The target is an acetyltransferase of the GNAT family from *Nocardioides*, possibly one domain of a longer protein; such enzymes transfer an acetyl group from acetyl-CoA. The binder is a nanobody, a single antibody domain that grips mainly through three loops, CDR1 to CDR3. Every pose and every change in binding described here is a model's calculation, not a laboratory observation. Residues are numbered sequentially along each chain shown, not by an antibody scheme.

Target sequence: MLVELATHENSAHAVQASTEAWRRMLAHPAVVVLIAYVGEQPVGYVSGIRQLNLWVGEDIFAMDDLYVRAKARDRGIGGRLMAALAEFAAESDLLVTWGVREDNDAGHRFYRRLGATLRTKIVASWQPHAYRAYLDARS
Starting nanobody sequence: EVQLVESGGGLVQAGGSLRLSCVASGISKGSKMMAWYRQPPGNERDWVATIWLEFTSYADSVKGRFTVSRDNAKNTLYLQMNSLEPEDTATYYCWDYKHRIWGQGTLVTVSS

This is the structural model for those sequences.
Amino acid sequence: MLVELATHENSAHAVQASTEAWRRMLAHPAVVVLIAYVGEQPVGYVSGIRQLNLWVGEDIFAMDDLYVRAKARDRGIGGRLMAALAEFAAESDLLVTWGVREDNDAGHRFYRRLGATLRTKIVASWQPHAYRAYLDARS
Amino acid sequence: EVQLVESGGGLVQAGGSLRLSCVASGISKGSKMMAWYRQPPGNERDWVATIWLEFTSYADSVKGRFTVSRDNAKNTLYLQMNSLEPEDTATYYCWDYKHRIWGQGTLVTVSS
């Protein structure tokens, strides 16, 4: 059994961000990272943040990333990571939400097998330079 | 009401050891995921260690020196701190993930 709880730090090798960026992120008590190992080798992880969702009116778990190394992919590691996440979420009955790219067909099939509902929506962002320009034009 | 009470902090020389305790009461009794955080003087709070079910995890800066454990019968979370360094000087807090509650903290000062 090799699903290890690393609700916080793992080595920078297992993730993309710098060591300092990871220290800052893991300092937030709502951040959870679960890491899967085969022996002592990390082979995948799932990460996210427990946060209040104003639309739902209660906490949810916003899953940020699910990753499995290519060499480990056909061994059910993704399913085991999602099972561990579900066990964590069940302690507080958390809704678990995440995004998936429209062109990620394999991901869509995997998540539907878990019983997840997939919906398309447009996601907007408003960069600081743009909203500052908007404010300047109004004055 | 106070749900988490830390104790065991104090002044210790570098290389020394301390054992911190966090007693859970009320709604925090039986919480499965608990953690230790610390806040060095004048700095942001950092994660130290987490325990969930039988699993434990540690920040790189404390691996091999600190051990988190718990006694479910006493609703108490422990942090055994060995080979203490001046950089370990901080107020140490326990955290209940389920109920999102902090303890009040216990100060650890490590002198060179």

In the starting pose, CDR1 places Lys32 against target Glu91 and Met33 against target Phe88. In CDR2, Trp52 covers target Glu87 and hydrogen-bonds to Glu91, while Phe55 touches target Val3. Trp95 in CDR3 joins framework residues Tyr37 and Trp102 around target Pro29, and Tyr37 also meets target Ala27. Arg100 in CDR3 has mixed surroundings: it forms a salt bridge with target Asp59 but lies against target Arg50, which has the same charge. This design is the first parent.

The first variant combines T56E, Y58T and R100G. Thr56 and Tyr58, both in CDR2, have no steady target contact, whereas Arg100 has the mixed contacts just described. Together the mutations are predicted to be severely damaging, and the parent stays. The model finds no dependable placement, so no new contacts can be read. One possible factor is that glycine has no side chain with which to cover target Arg50.

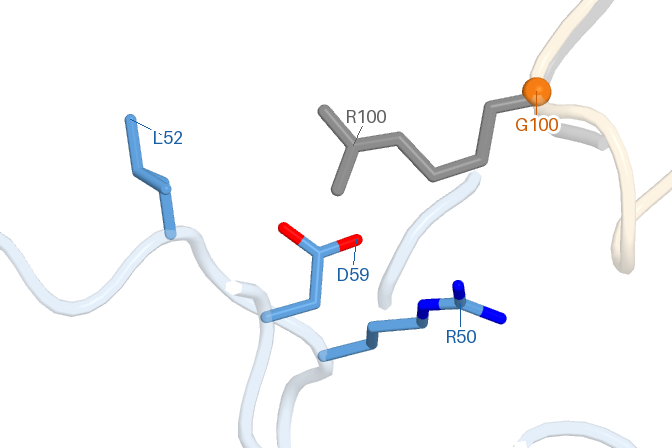
R100G laid onto the starting pose, with the old side chain gray, the new one orange and target residues Arg50, Leu52 and Asp59 blue. Here and below, any dashes link polar atoms that lie close in one sampled model; only those that persist from model to model count as bonds in the text.

T50Q changes a single CDR2 residue, and Thr50 has no steady contact with the target. The mutation is predicted to weaken binding greatly, so the parent is unchanged. The binder again has no reliable pose, and the contacts offer no explanation.

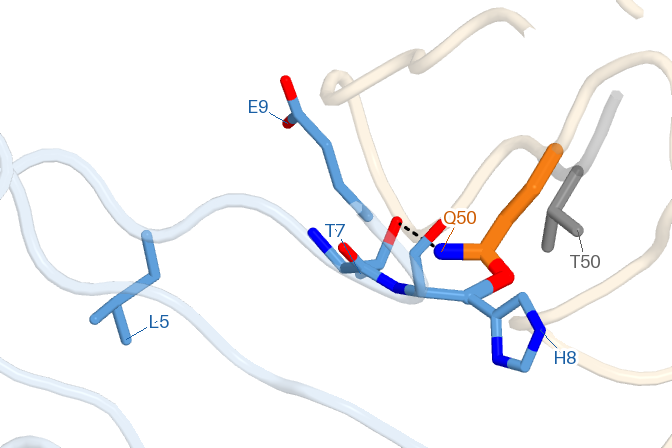
T50Q in CDR2, with target residues Leu5, Thr7, His8 and Glu9.

K32G removes the CDR1 side chain that lies against target Glu91. The variant is predicted to bind about as well as the parent, which is kept. Gly32 only grazes Glu91, and the whole pose shifts. Losing a positive charge beside a negative one might be expected to cost something; perhaps the new pose compensates.

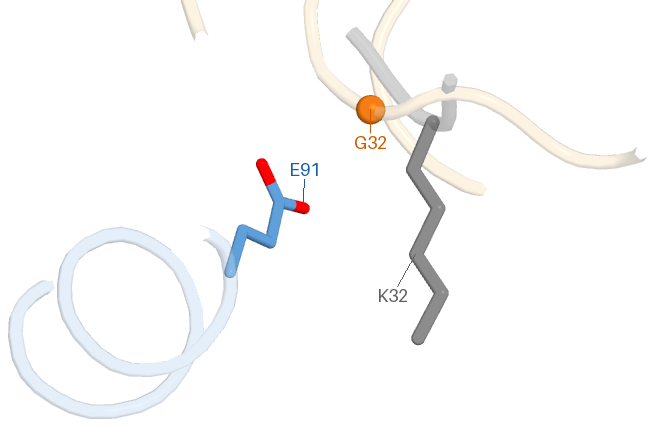
K32G in CDR1, with target residue Glu91.

The next variant carries E54D, F55S and R100M. Glu54 has no steady contact, Phe55 touches target Val3, and Arg100 still sits between target Arg50 and Asp59. The trio is predicted to strengthen binding greatly and becomes the new parent. Asp54 remains without a steady contact, and Ser55 only brushes target Glu4 and Leu5. Met100 gives up the salt bridge but rests on target Ala30 and Arg50, while the backbone of Lys32 gains a hydrogen bond to Glu91. Removing the like charge beside Arg50 may help, though the mutations are not tested separately.

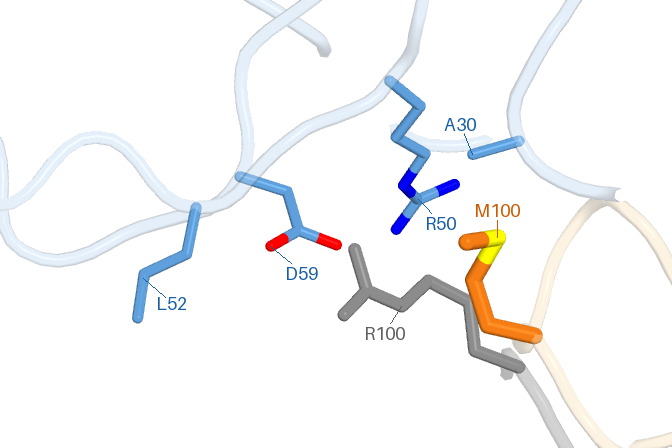
R100M in CDR3, with target residues Ala30, Arg50, Leu52 and Asp59.

L53T alters a CDR2 residue that makes only slight contact with target Glu87. It is predicted to be tolerated, with no real change, and the parent stays. Thr53 has no steady contact, which suggests that Leu53 contributes little in this pose.

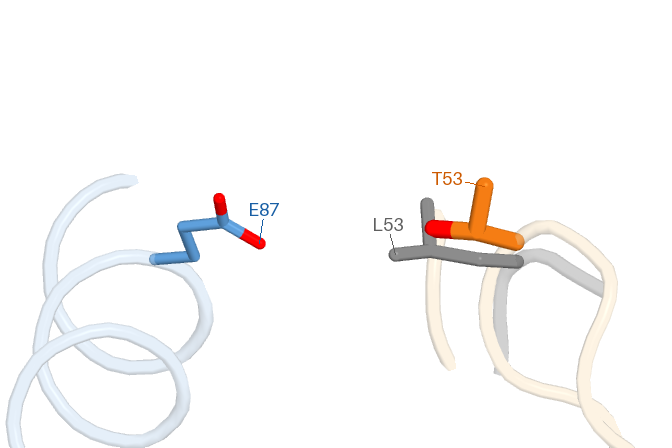
L53T in CDR2, with target residue Glu87.

S57T, Y97N and M100R come together. Ser57 has no steady contact; Tyr97 lies on target Val32 and its backbone hydrogen-bonds to target Arg50; Met100 covers Ala30 and Arg50. The variant is predicted to weaken binding, and the parent is retained. Thr57 gains contacts with target Leu2, Val3 and Glu4, and Asn97 moves to target Met1. Arg100 regains its salt bridge with Asp59, but also its like-charged neighbor, Arg50, which may be part of the cost. Backbone hydrogen bonds from positions 97 and 98 disappear, as does the one from the Trp95 side chain to the backbone of Pro29.

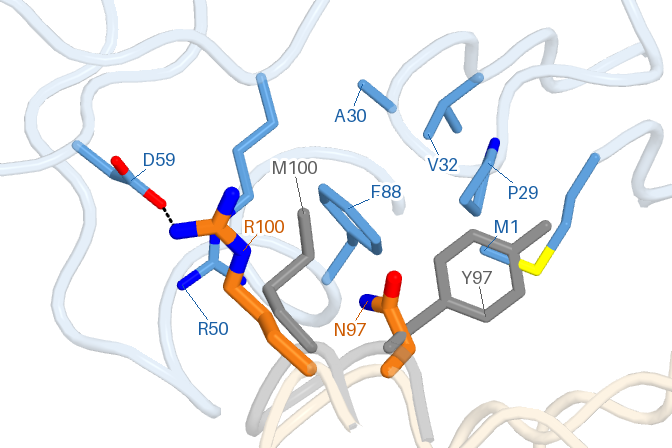
Y97N and M100R in CDR3, with target residues Met1, Pro29, Ala30, Val32, Arg50, Asp59 and Phe88.

L53F returns to the CDR2 position that only grazes Glu87. This single mutation is predicted to be advantageous, and the variant becomes the parent. The pose shifts and Phe53 now lies firmly against Glu87, probably because its larger side chain can cover more of that residue.

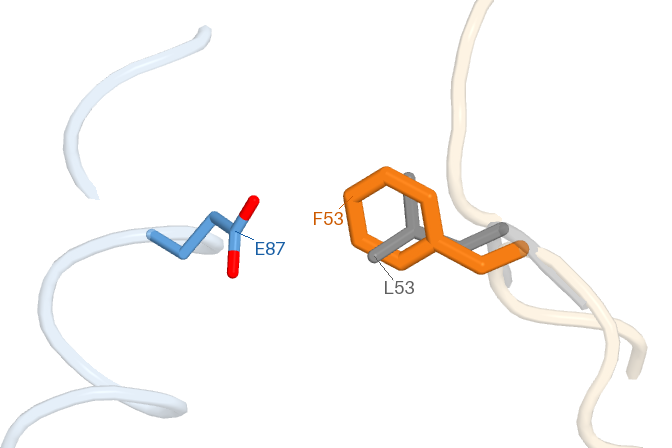
L53F in CDR2, with target residue Glu87.

M33Y, W52L and K98Y alter three contact residues. In the current parent, Met33 touches target Val32 and Phe88; Trp52 covers Leu34, Ala84 and Phe88; and Lys98 lies on Glu91 while its backbone hydrogen-bonds to Arg50. The combination is predicted to be severely damaging, so the parent stands. No trustworthy pose emerges. Replacing Lys98 removes a positive charge facing Glu91, which may contribute.

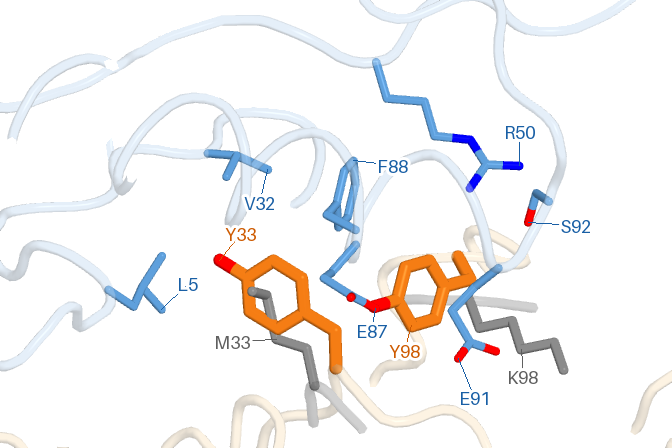
M33Y and K98Y, with target residues Leu5, Val32, Arg50, Glu87, Phe88, Glu91 and Ser92.

S55N, K98H and M100Y follow. Ser55 makes slight contact with target Val3, Lys98 has the contacts just given, and Met100 covers Ala30 and Arg50. Binding is predicted to weaken, and the parent is kept. Asn55 touches Leu2, His98 hydrogen-bonds to Ser92 and the backbone of Glu91, and Tyr100 covers the same residues as Met100. Elsewhere, framework Asp46 loses its salt bridge with target Arg23, a plausible cost despite the local gains.

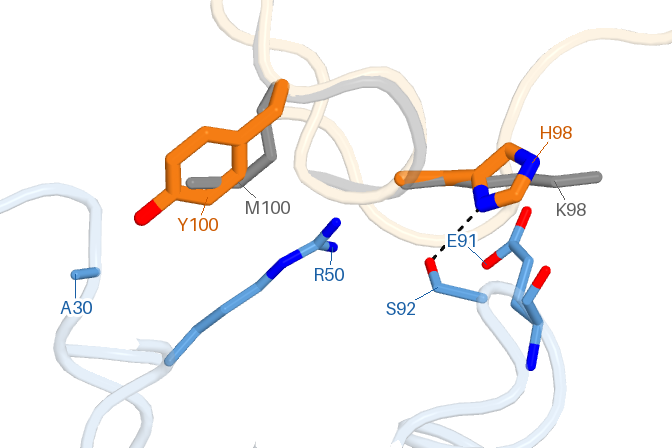
K98H and M100Y in CDR3, with target residues Ala30, Arg50, Glu91 and Ser92.

W95R replaces the tryptophan that lies on Pro29 and hydrogen-bonds to its backbone. Alone, the mutation is predicted to weaken binding greatly, leaving the parent in place. The model cannot settle on a pose. A charged side chain is probably a poor substitute for a broad aromatic one against proline.

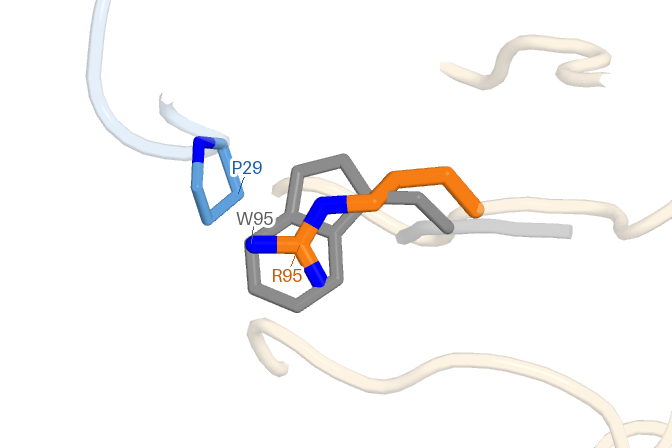
W95R in CDR3, with target residue Pro29.

G30F, S55R and W95L are made together. Gly30 grazes Glu91, Ser55 grazes Val3, and Trp95 holds Pro29 as before. The variant is predicted to be severely damaging, and the parent remains. Here there is a pose, though a shifted one: Phe30 still only grazes Glu91, Arg55 has no steady contact, and Leu95 keeps touching Pro29. Leucine's side chain cannot replace tryptophan's hydrogen bond, a likely part of the loss.

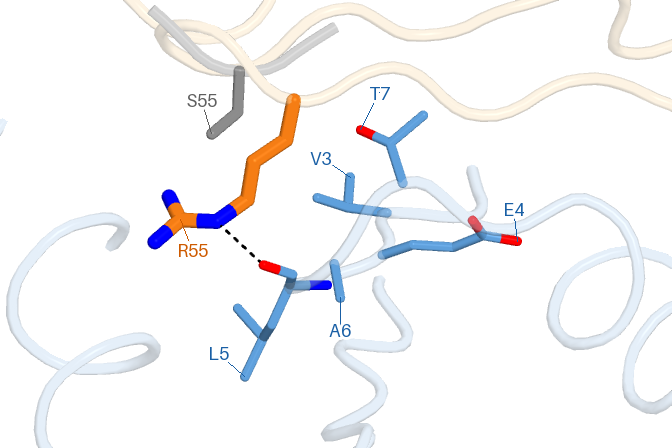
S55R in CDR2, with target residues Val3, Glu4, Leu5, Ala6 and Thr7.

S57I, Y97F and K98L are the next set. The Ser57 side chain now hydrogen-bonds to the backbone of target Leu5, Tyr97 lies on Val32, and Lys98 pairs with Glu91 and Arg50 as before. Together they are predicted to weaken binding greatly, so the parent does not change. No pose is reliable enough to interpret. Isoleucine's side chain cannot make serine's hydrogen bond, which may matter.

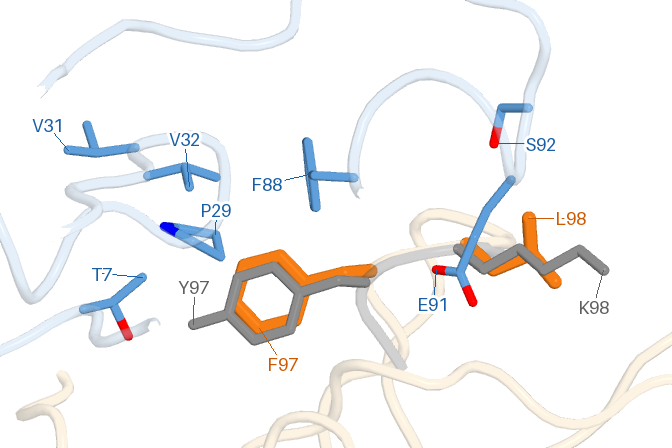
Y97F and K98L in CDR3, with target residues Thr7, Pro29, Val31, Val32, Phe88, Glu91 and Ser92.

M33E, T56Y and Y97L affect two contact residues and one bystander: Met33 lies on Val32 and Phe88, Tyr97 on Val32, and Thr56 on nothing steadily. The prediction is severe damage, and the parent holds. The pose is again unresolved. Glu33 would put a negative charge against nonpolar side chains, a likely problem.

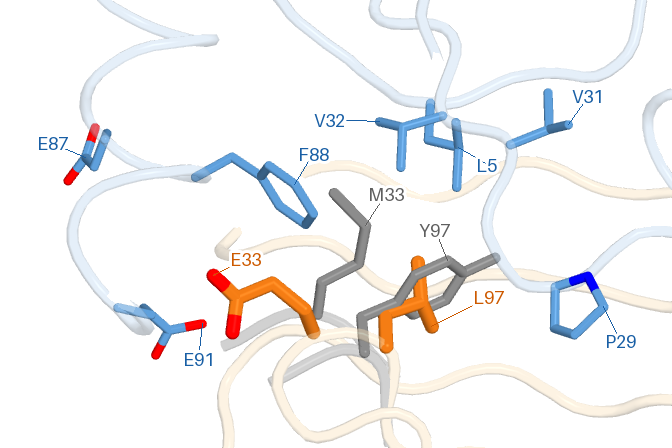
M33E and Y97L laid onto the parent's pose, with target residues Leu5, Pro29, Val31, Val32, Glu87, Phe88 and Glu91.

F53I, S55G and Y58W all fall in CDR2. Phe53 lies on Glu87, while Ser55 and Tyr58 make slight contact with Val3 and Thr7. The set is predicted to be severely damaging, and the parent persists. No dependable pose appears, and these modest contacts do not explain so large a loss.

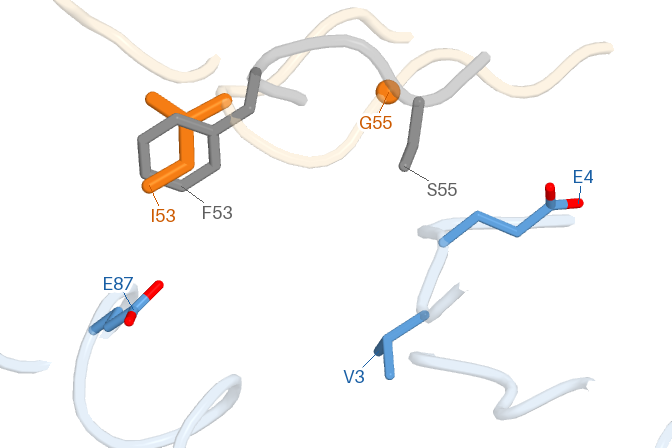
F53I and S55G in CDR2, with target residues Val3, Glu4 and Glu87.

G30S, F53L and Y97M include a return to the starting leucine at position 53. Gly30 grazes Glu91, Phe53 lies on Glu87, and Tyr97 lies on Val32. The variant is predicted to strengthen binding and becomes the parent. Ser30 still only grazes Glu91, and Leu53 keeps the Glu87 contact. Met97 reaches Ala30, Arg50 and Phe88, with a backbone hydrogen bond to Arg50; its flexible, nonpolar side chain may suit this patch. Ser31 also gains a hydrogen bond to Glu91, but the mutations' shares cannot be separated.

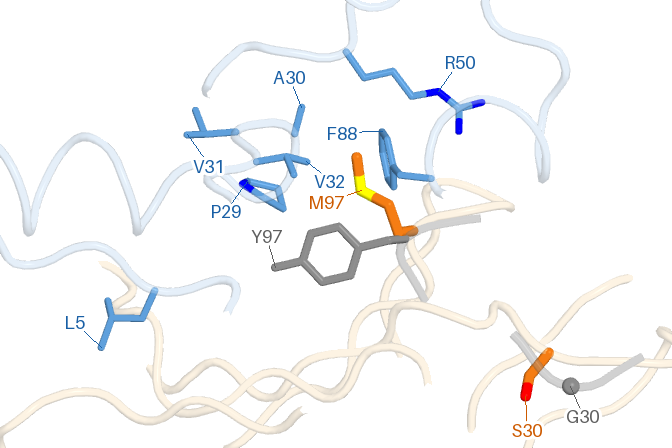
G30S and Y97M, with target residues Leu5, Pro29, Ala30, Val31, Val32, Arg50 and Phe88.

This last parent is the overall best, with predicted binding far stronger than the starting design's. It differs from the start by G30S, E54D, F55S, Y97M and R100M.

Final nanobody sequence: EVQLVESGGGLVQAGGSLRLSCVASGISKSSKMMAWYRQPPGNERDWVATIWLDSTSYADSVKGRFTVSRDNAKNTLYLQMNSLEPEDTATYYCWDMKHMIWGQGTLVTVSS

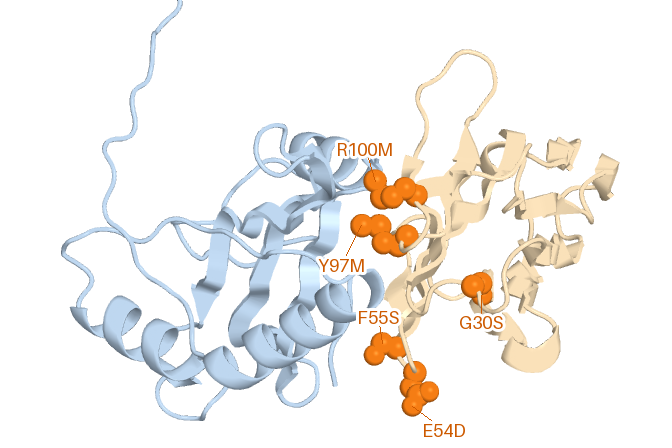
The whole final complex, with the target pale blue, the binder pale orange and the side chains that differ from the start shown as orange spheres.

For this target, the predictions favor a largely nonpolar center bordered by matched charges. Trp95 against Pro29 has the clearest support: arginine alone is severely damaging, and leucine fares badly in company. Met33 and Trp52 cover the nonpolar patch around Val32, Leu34, Ala84 and Phe88, and their replacements fail, though only within combinations. Position 97 appears to suit methionine, but leucine, phenylalanine and asparagine were all tried alongside other mutations. At position 100, an uncharged methionine looks preferable to arginine beside target Arg50, with the same caution.

At the edge, Lys98 facing Glu91 and Asp46 paired with Arg23 seem worth keeping. Lys32 is less critical, since glycine is tolerated there in the starting design. Position 53 accepts leucine or phenylalanine over Glu87, and even threonine in one parent. Avoid charge against the nonpolar center, and do not assume that residues without contacts are free to change: T50Q alone is predicted to be severely damaging.